Changing a minibinder against a Nocardioides universal stress protein

Target sequence: MTVITGTDGSERAERAVTTAAGVALALGQPLVVVTVHREFGGETFGRLDEEQLMHPSEHAGAIANQSARRVVEEFPGLVAEGRAYAGKPAEGLLLAAADVDASLIVVGNRRVQGAGRVLGSIASEVTRQAPCDVYIAHTQE

Starting binder sequence: MSFEEQIEELRERIEAIEGNEEFRVWIQFAETILKELEEMVKEGKNPKLIKRLIKYLRKLLDQIEKEIAKQ

Backbone model:
């Protein structure tokens, strides 16, 4: 049983990862933090310089791993790891959930517009297609 | 154009697309390269490397913008 959540490295996404970490720890389940990146058609962007630049897919992995390390430090006893997936954000989250037979997908995406709240397109698509429970984490501001 | 002017042009292009959720990871990667370029120019680092990174960032943004336009 595994909890899945996604991050793009933004502060809002990282707040959702923190919620996911608390839920995973409470359930006694491991957390997988996923960063989904689009693949480009036709061209592969490789290393330009030996020293400091990553390949773009390595950058996605670094985001996910950094997020997982952060919550392991914050939540003693939590088991977490990061993974990178290629594709559209919702598709990548759903693939990751299938890969680990996830029991829960945590998504953060809540927008306040005028008189109401609106789910973002990623959270809406995940909720529609998820093979498991979906938890909508409130991310302010 | 000076390096500073080229970097400012690239910053403006990144800012124009930074709200796109689907390509946010690629846009963040572009932001990382831009920040490195800004530091290299400020420190007076190797101009051949700066030129190569500017060229790389232009190509990256060209591709991101192309993919966004397909939406």
């Amino acid at each position: 049983m595994t909890v899945i959540t996604g991050t793009d490295g933004s502060e809002r996404a990282e707040r959702a990862v923190t919620t996911a970490a608390g839920v995973a720890l409470a359930l006694g389940q491991p957390l997988v933090v996923v960063t989904v990146h689009r693949e480009f058609g036709g061209e592969t962007f490789g290393r330009l310089d030996e020293e400091q630049l990553m390949h773009p897919s390595e950058h996605a992995g670094a985001i996910a791993n950094q997020s997982a390390r952060r919550v392991v430090e914050e939540f003693p006893g939590l088991v977490a790891e990061g993974r990178a997936y290629a594709g559209k954000p919702a598709e990548g989250l759903l693939l990751a959930a299938a890969d680990v037979d996830a029991s829960l997908i945590v998504v953060g995406n809540r927008r306040v517009q005028g008189a109401g709240r609106v789910l973002g397109s990623i959270a809406s698509e995940v909720t529609r297609q998820a093979p498991c429970d979906v938890y909508i984490a409130h991310t302010q501001e | 154009m000076s390096f500073e002017e080229q970097i400012e042009e690239l910053r403006e292009r990144i800012e124009a697309i930074e709200g796109n959720e689907e390509f946010r990871v690629w846009i963040q990667f572009a932001e990382t390269i831009l920040k490195e370029l800004e530091e290299m120019v400020k420190e007076g680092k190797n101009p051949k490397l700066i030129k190569r990174l500017i060229k790389y960032l232009r190509k990256l943004l060209d591709q991101i913008e192309k993919e966004i336009a397909k939406q």

All structures and binding outcomes here are computed predictions, with no experimental measurement behind them.

1. When Q28S is modeled, the complex with the target is stabilized, and this variant becomes the current lead. Gln28, in the binder's second helix, only grazes target Asp8, Gly9, His59 and Ile63, whereas Ser28 makes a hydrogen bond to His59. A short polar side chain seems better matched to the space beside that histidine.

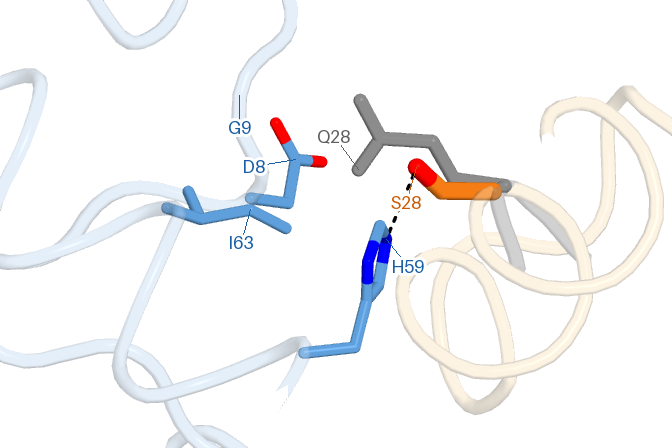
Q28S beside target Asp8, Gly9, His59 and Ile63, with the old side chain gray, the new one orange and target residues blue. Throughout, dashed lines are the polar contacts of just the one model drawn; a bond that most other predictions lack is treated as absent in the text.

2. Predicted affinity for V25Y/R52D shows a steep decline from the current lead, and the pair is discarded. Binder Val25 packs against target Asp8, Thr35, His37 and Ala60, while Arg52, in the third helix, has no consistent contact. The variant cannot be placed reliably on the target. Tyrosine may overfill the valine's site, but the charge reversal could also be responsible.

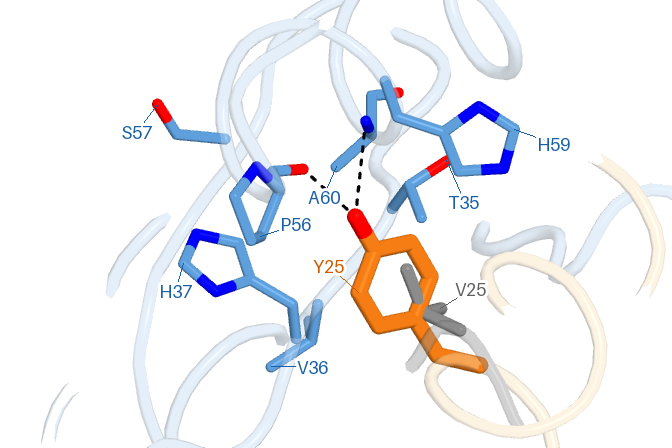
V25Y near target Thr35, His37, Pro56 and Ala60.

3. Given F29S, the model expects greatly diminished binding, so phenylalanine stays. In the binder's second helix, Phe29 lies against target Met54, Pro56 and His59. With serine, no dependable binding arrangement emerges, which suggests that the ring's broad nonpolar surface anchors the helix.

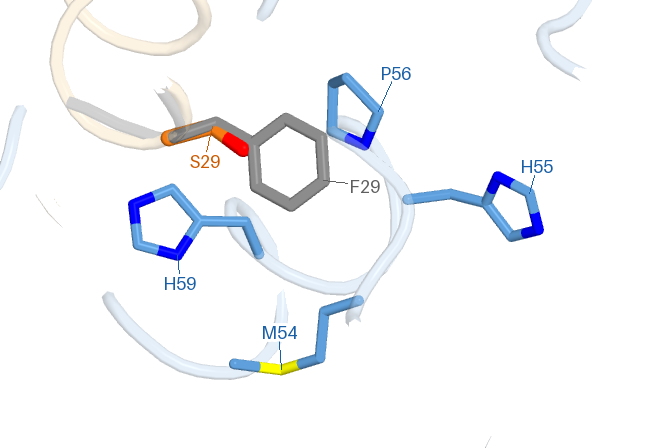
F29S with target Met54, His55, Pro56 and His59.

4. The predicted affinity of the Y56M variant comes out behind the current lead, which is retained. Tyr56, in the binder's third helix, packs on target Phe45 and Leu48. Methionine keeps Leu48 and reaches Gln52 but leaves Phe45, as does binder Lys59. Although binder Trp26 picks up Phe45, a flexible chain appears to cover this loop less well than a flat ring.

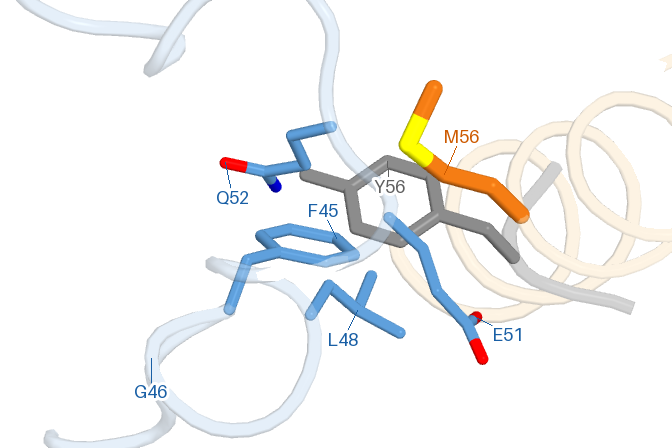
Y56M with target Phe45, Leu48 and Gln52.

5. Modeling R24K destabilizes the complex, and the change is dropped. Arginine and lysine at this position in the binder's second helix both carry positive charge and both pack on target Asp8. Binder Glu21 even gains contact with target Arg110, so the contacts do not explain the decline.

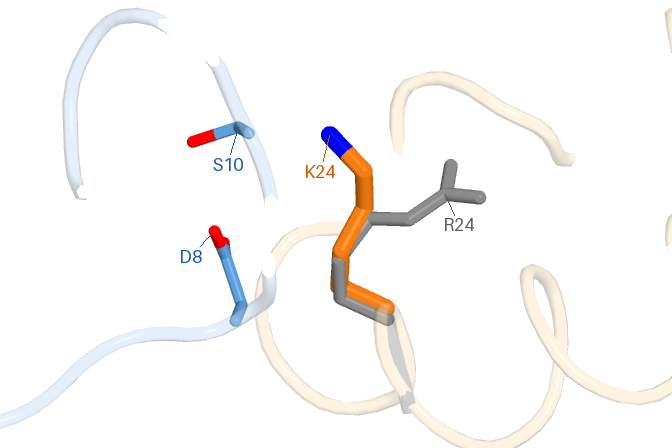
R24K beside target Asp8 and Ser10.

6. For W26S, predicted affinity improves on the current lead, and the change is carried forward. Trp26, in the binder's second helix, hydrogen-bonds to the backbone of target Arg38 and packs on Arg38, Phe40 and Pro56. Serine touches only Phe40. Binder Phe29 gains target His55, while Glu22 and Val25 lose some packing. Removing bulk may let the helix settle more comfortably, though the contacts alone would not suggest a gain.

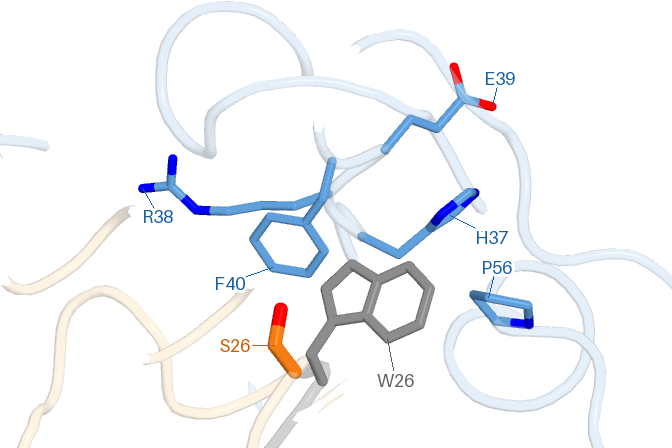
W26S with target Arg38, Phe40 and Pro56.

7. With F23L, the model expects essentially unaltered binding, and the current lead stands. Leucine, in the loop before the binder's second helix, packs on target Arg38 and Phe40 just as phenylalanine does. Salt bridges appear from binder Glu21 to target Arg110 and from binder Glu67 to Arg38, without net benefit. An aromatic ring seems unnecessary at position 23.

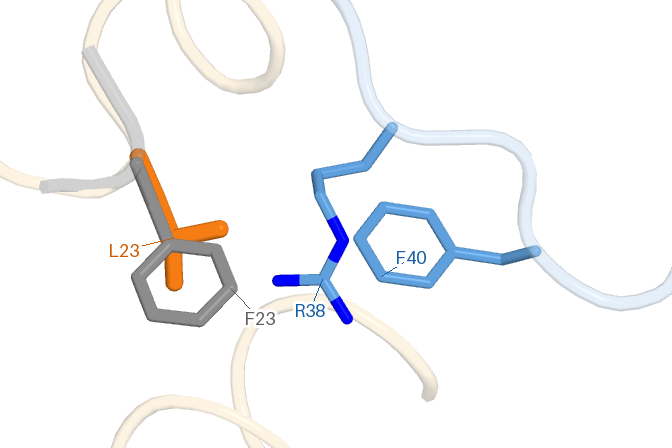
F23L against target Arg38 and Phe40.

8. The F29Y/E36V variant comes out about even in predicted affinity and is not adopted. Binder Tyr29 preserves the ring's packing on target Met54, His55, Pro56 and His59 and adds a hydrogen bond to the Met54 backbone. Further along the helix, Val36 removes a negative charge near target Glu51 but gives up packing on Met54. These effects may cancel, or each may be small.

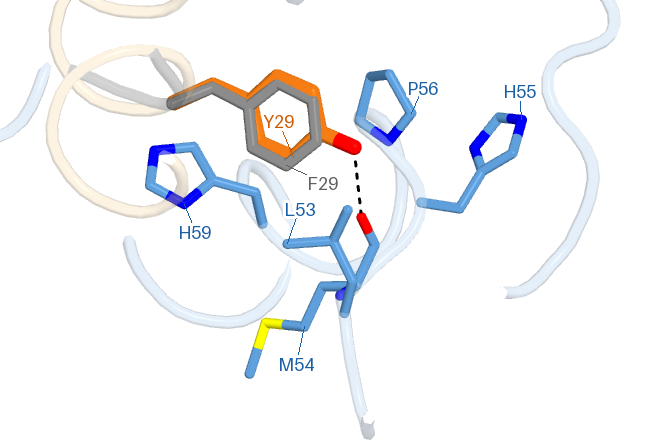
F29Y with target Met54, His55, Pro56 and His59.

9. When F23M/I33V is modeled, the complex is largely unaffected, and neither change is kept. Binder Met23 retains target Phe40 but loses Arg38, which binder Glu67 now engages. Val33, in the second helix, no longer reaches target Met54 as isoleucine does. Neither lost contact appears critical.

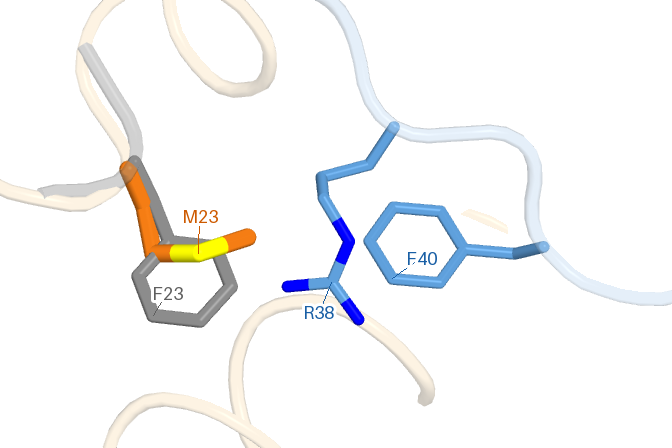
F23M near target Arg38 and Phe40.

10. Predicted affinity for F29N declines from the current lead, so the change is rejected. Binder Asn29 keeps the contacts with target His59 and hydrogen-bonds to the Met54 backbone, but loses packing on Met54, His55 and Pro56. Taken with the serine and tyrosine results, this suggests that a hydrogen bond cannot replace the ring's coverage.

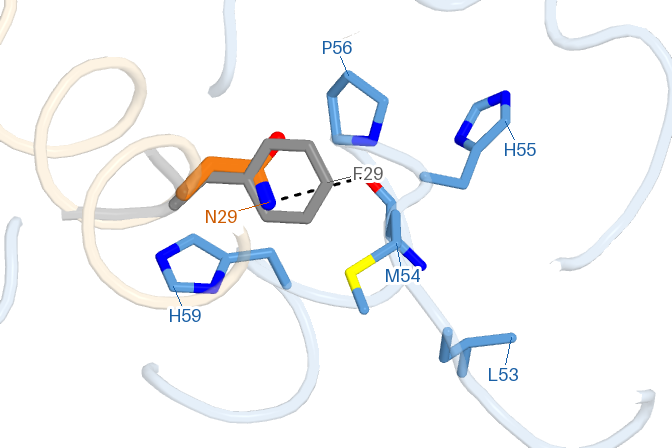
F29N with target Met54, His55, Pro56 and His59.

11. Given T32Y/Q63F, the model expects improved binding, and the variant becomes the current lead. Thr32, in the binder's second helix, hardly reaches target His59, whereas Tyr32 packs on His59 and Met54 and hydrogen-bonds to the Met54 backbone. In the third helix, Phe63 packs on target Arg38 and Phe40, where glutamine meets Phe40 and Phe45. The binder shifts, bringing its Glu36 and Met40 onto target Leu53 and its Leu49 onto target Glu51, while its Phe29 leaves Met54. Both new rings plausibly help, but their contributions cannot be separated.

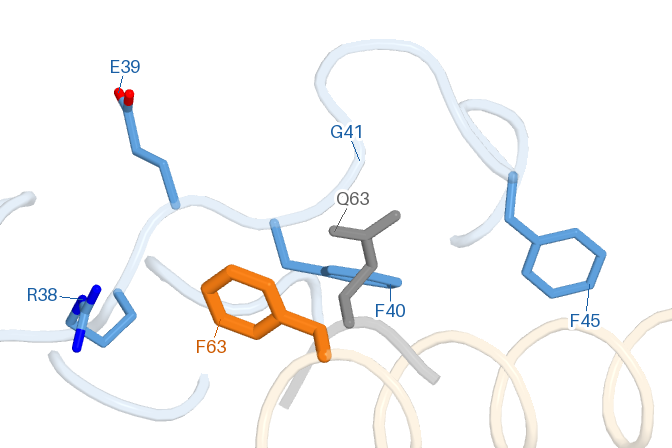
Q63F with target Arg38, Phe40 and Phe45.

12. In predicted affinity, Y32W/F63Y falls behind the current lead and is set aside. Binder Trp32 packs on target Leu53 and Met54 but loses His59 and the backbone hydrogen bond. Binder Tyr63 keeps its packing and adds a hydrogen bond to the backbone of target Glu39. The recently gained contacts of binder Glu36, Met40 and Leu49 disappear. Tryptophan may fit poorly, although either change could be responsible.

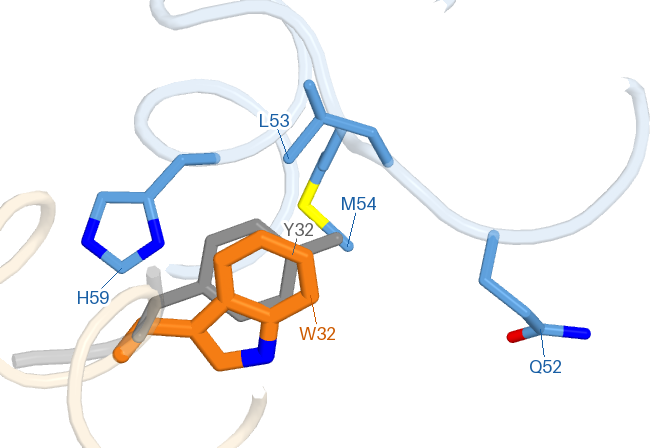
Y32W with target Leu53, Met54 and His59.

13. Modeling F23E/L60V stabilizes the complex, and both changes enter the current lead. Binder Phe23 by now only brushes target Arg38, while glutamate forms a salt bridge with it. Val60, in the binder's third helix, packs on target Phe40 as leucine does. Binder Phe29 gains Phe40 as Tyr56 loses it, and binder Glu21 and Glu22 engage target Arg110 and Ser121, respectively. Charge pairing is an attractive explanation, but the smaller valine may contribute.

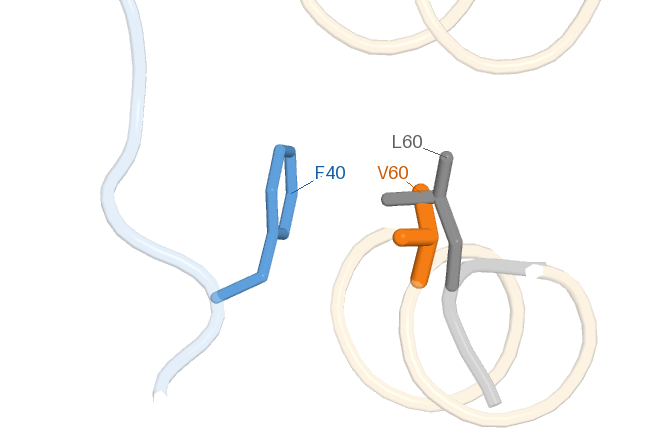
L60V against target Phe40.

14. Predicted affinity for R24A/E36Y shows no real departure from the current lead, which stays in place. Binder Ala24 still touches target Asp8 but gives up arginine's salt bridge to it and its packing on Ser10. Binder Tyr36 removes the like charge near target Glu51 and packs on Gln52 as well as Leu53. Either a gain offsets a loss, or neither matters much.

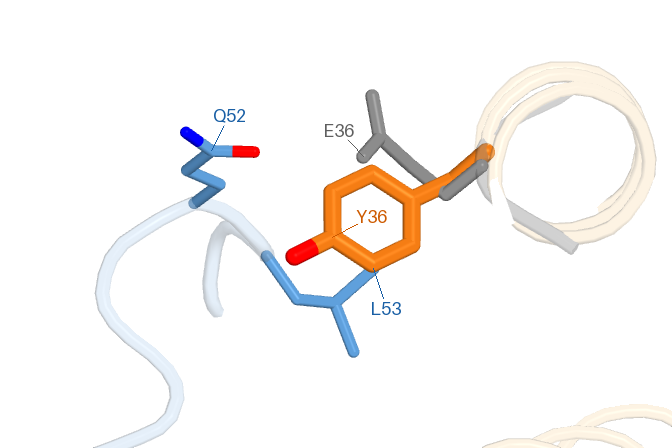
E36Y beside target Gln52 and Leu53.

15. With E36Q, the model expects binding to stay about the same, so glutamate remains. Binder Gln36 keeps the packing on target Leu53 while removing the charge near Glu51. This isolated change suggests that the repulsion costs little, perhaps because water screens it.

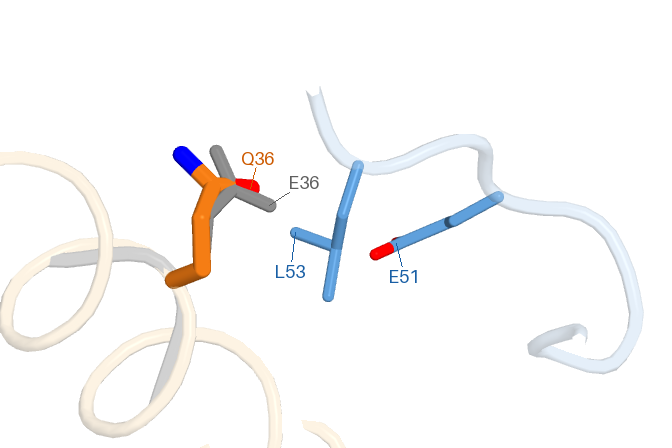
E36Q near target Glu51 and Leu53.

16. The L49I variant comes out roughly level with the current lead in predicted affinity and is not taken up. Leu49, in the binder's third helix, packs on target Leu48 and Glu51, which isoleucine only skims. Close packing here appears to contribute little.

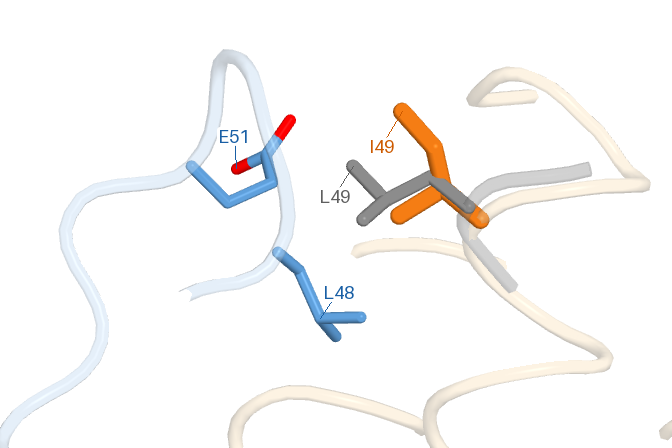
L49I with target Leu48 and Glu51.

17. When F29Y is modeled alone, the stability of the complex is about unchanged, and phenylalanine is retained. Both rings pack on target Phe40, His55, Pro56 and His59. Tyrosine's added hydrogen bond to the target's Met54 backbone brings no clear gain, possibly because it only replaces bonds to water.

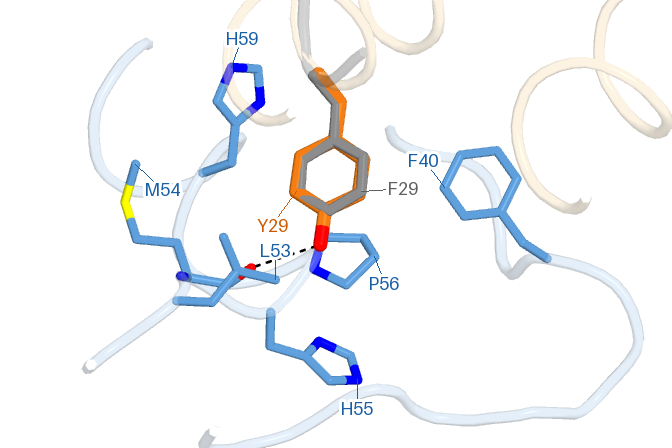
F29Y with target Phe40, Met54, His55, Pro56 and His59.

18. For Y32S/F63N, predicted affinity declines from the current lead, and the pair is dropped. Binder Ser32 scarcely reaches target Met54 and His59 and loses the backbone hydrogen bond. Binder Asn63 keeps target Phe40 but loses Arg38, and contacts with target Leu53 and Phae45 thin out elsewhere. The two rings appear valuable, at least as a pair.

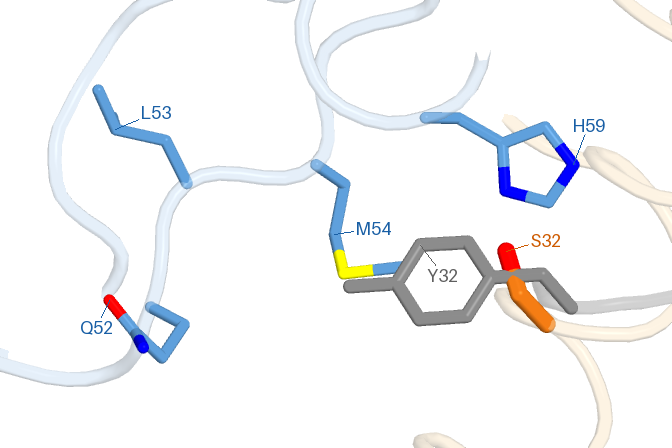
Y32S near target Met54 and His59.

The best design overall is the lead from step 13, carrying F23E/W26S/Q28S/T32Y/L60V/Q63F. It is predicted to bind far better than the starting design, with a confidently modeled interface.

Final binder sequence: MSFEEQIEELRERIEAIEGNEEERVSISFAEYILKELEEMVKEGKNPKLIKRLIKYLRKVLDFIEKEIAKQ

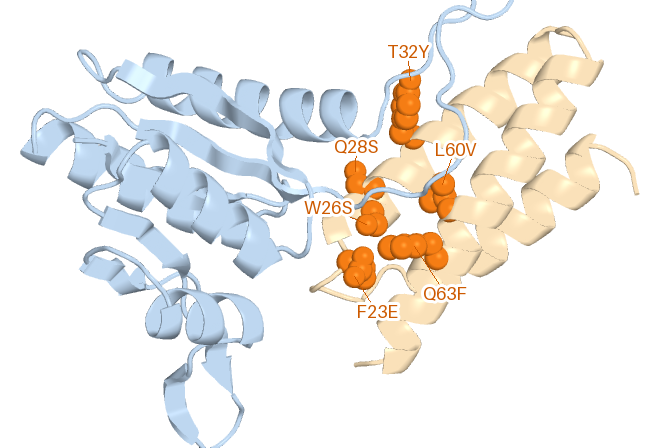
The final complex, with the target pale blue, the binder pale orange and side chains that differ from the start shown as orange spheres.

The predictions favor a binder that lays aromatic rings along the target stretch from Arg38 to His59. Binder position 29 needs phenylalanine or tyrosine over target His55, Pro56 and His59. Tyr56 is preferred to methionine against target Phe45. Tyr32, at target Met54 and His59, and Phe63, at target Arg38 and Phe40, are supported as a pair.

Between the rings, the predictions favor compact side chains: serine at binder position 26, a serine at 28 that bonds to target His59, and valines at 25 and 60, although neither valine is tested alone. At the edge, binder Glu21 pairs with target Arg12 and Arg110, Glu23 and Glu67 with Arg38, and Arg24 with Asp8. These charges suit the surface, but no single salt bridge is shown to be essential. Binder positions 36 and 49 tolerate the alternatives tried.

The modeled results argue against small polar residues at binder position 29, tryptophan at 26, lysine at 24, and the combinations V25Y/R52D, Y32W/F63Y and Y32S/F63N. An extra hydrogen bond or salt bridge does not by itself ensure better predicted binding.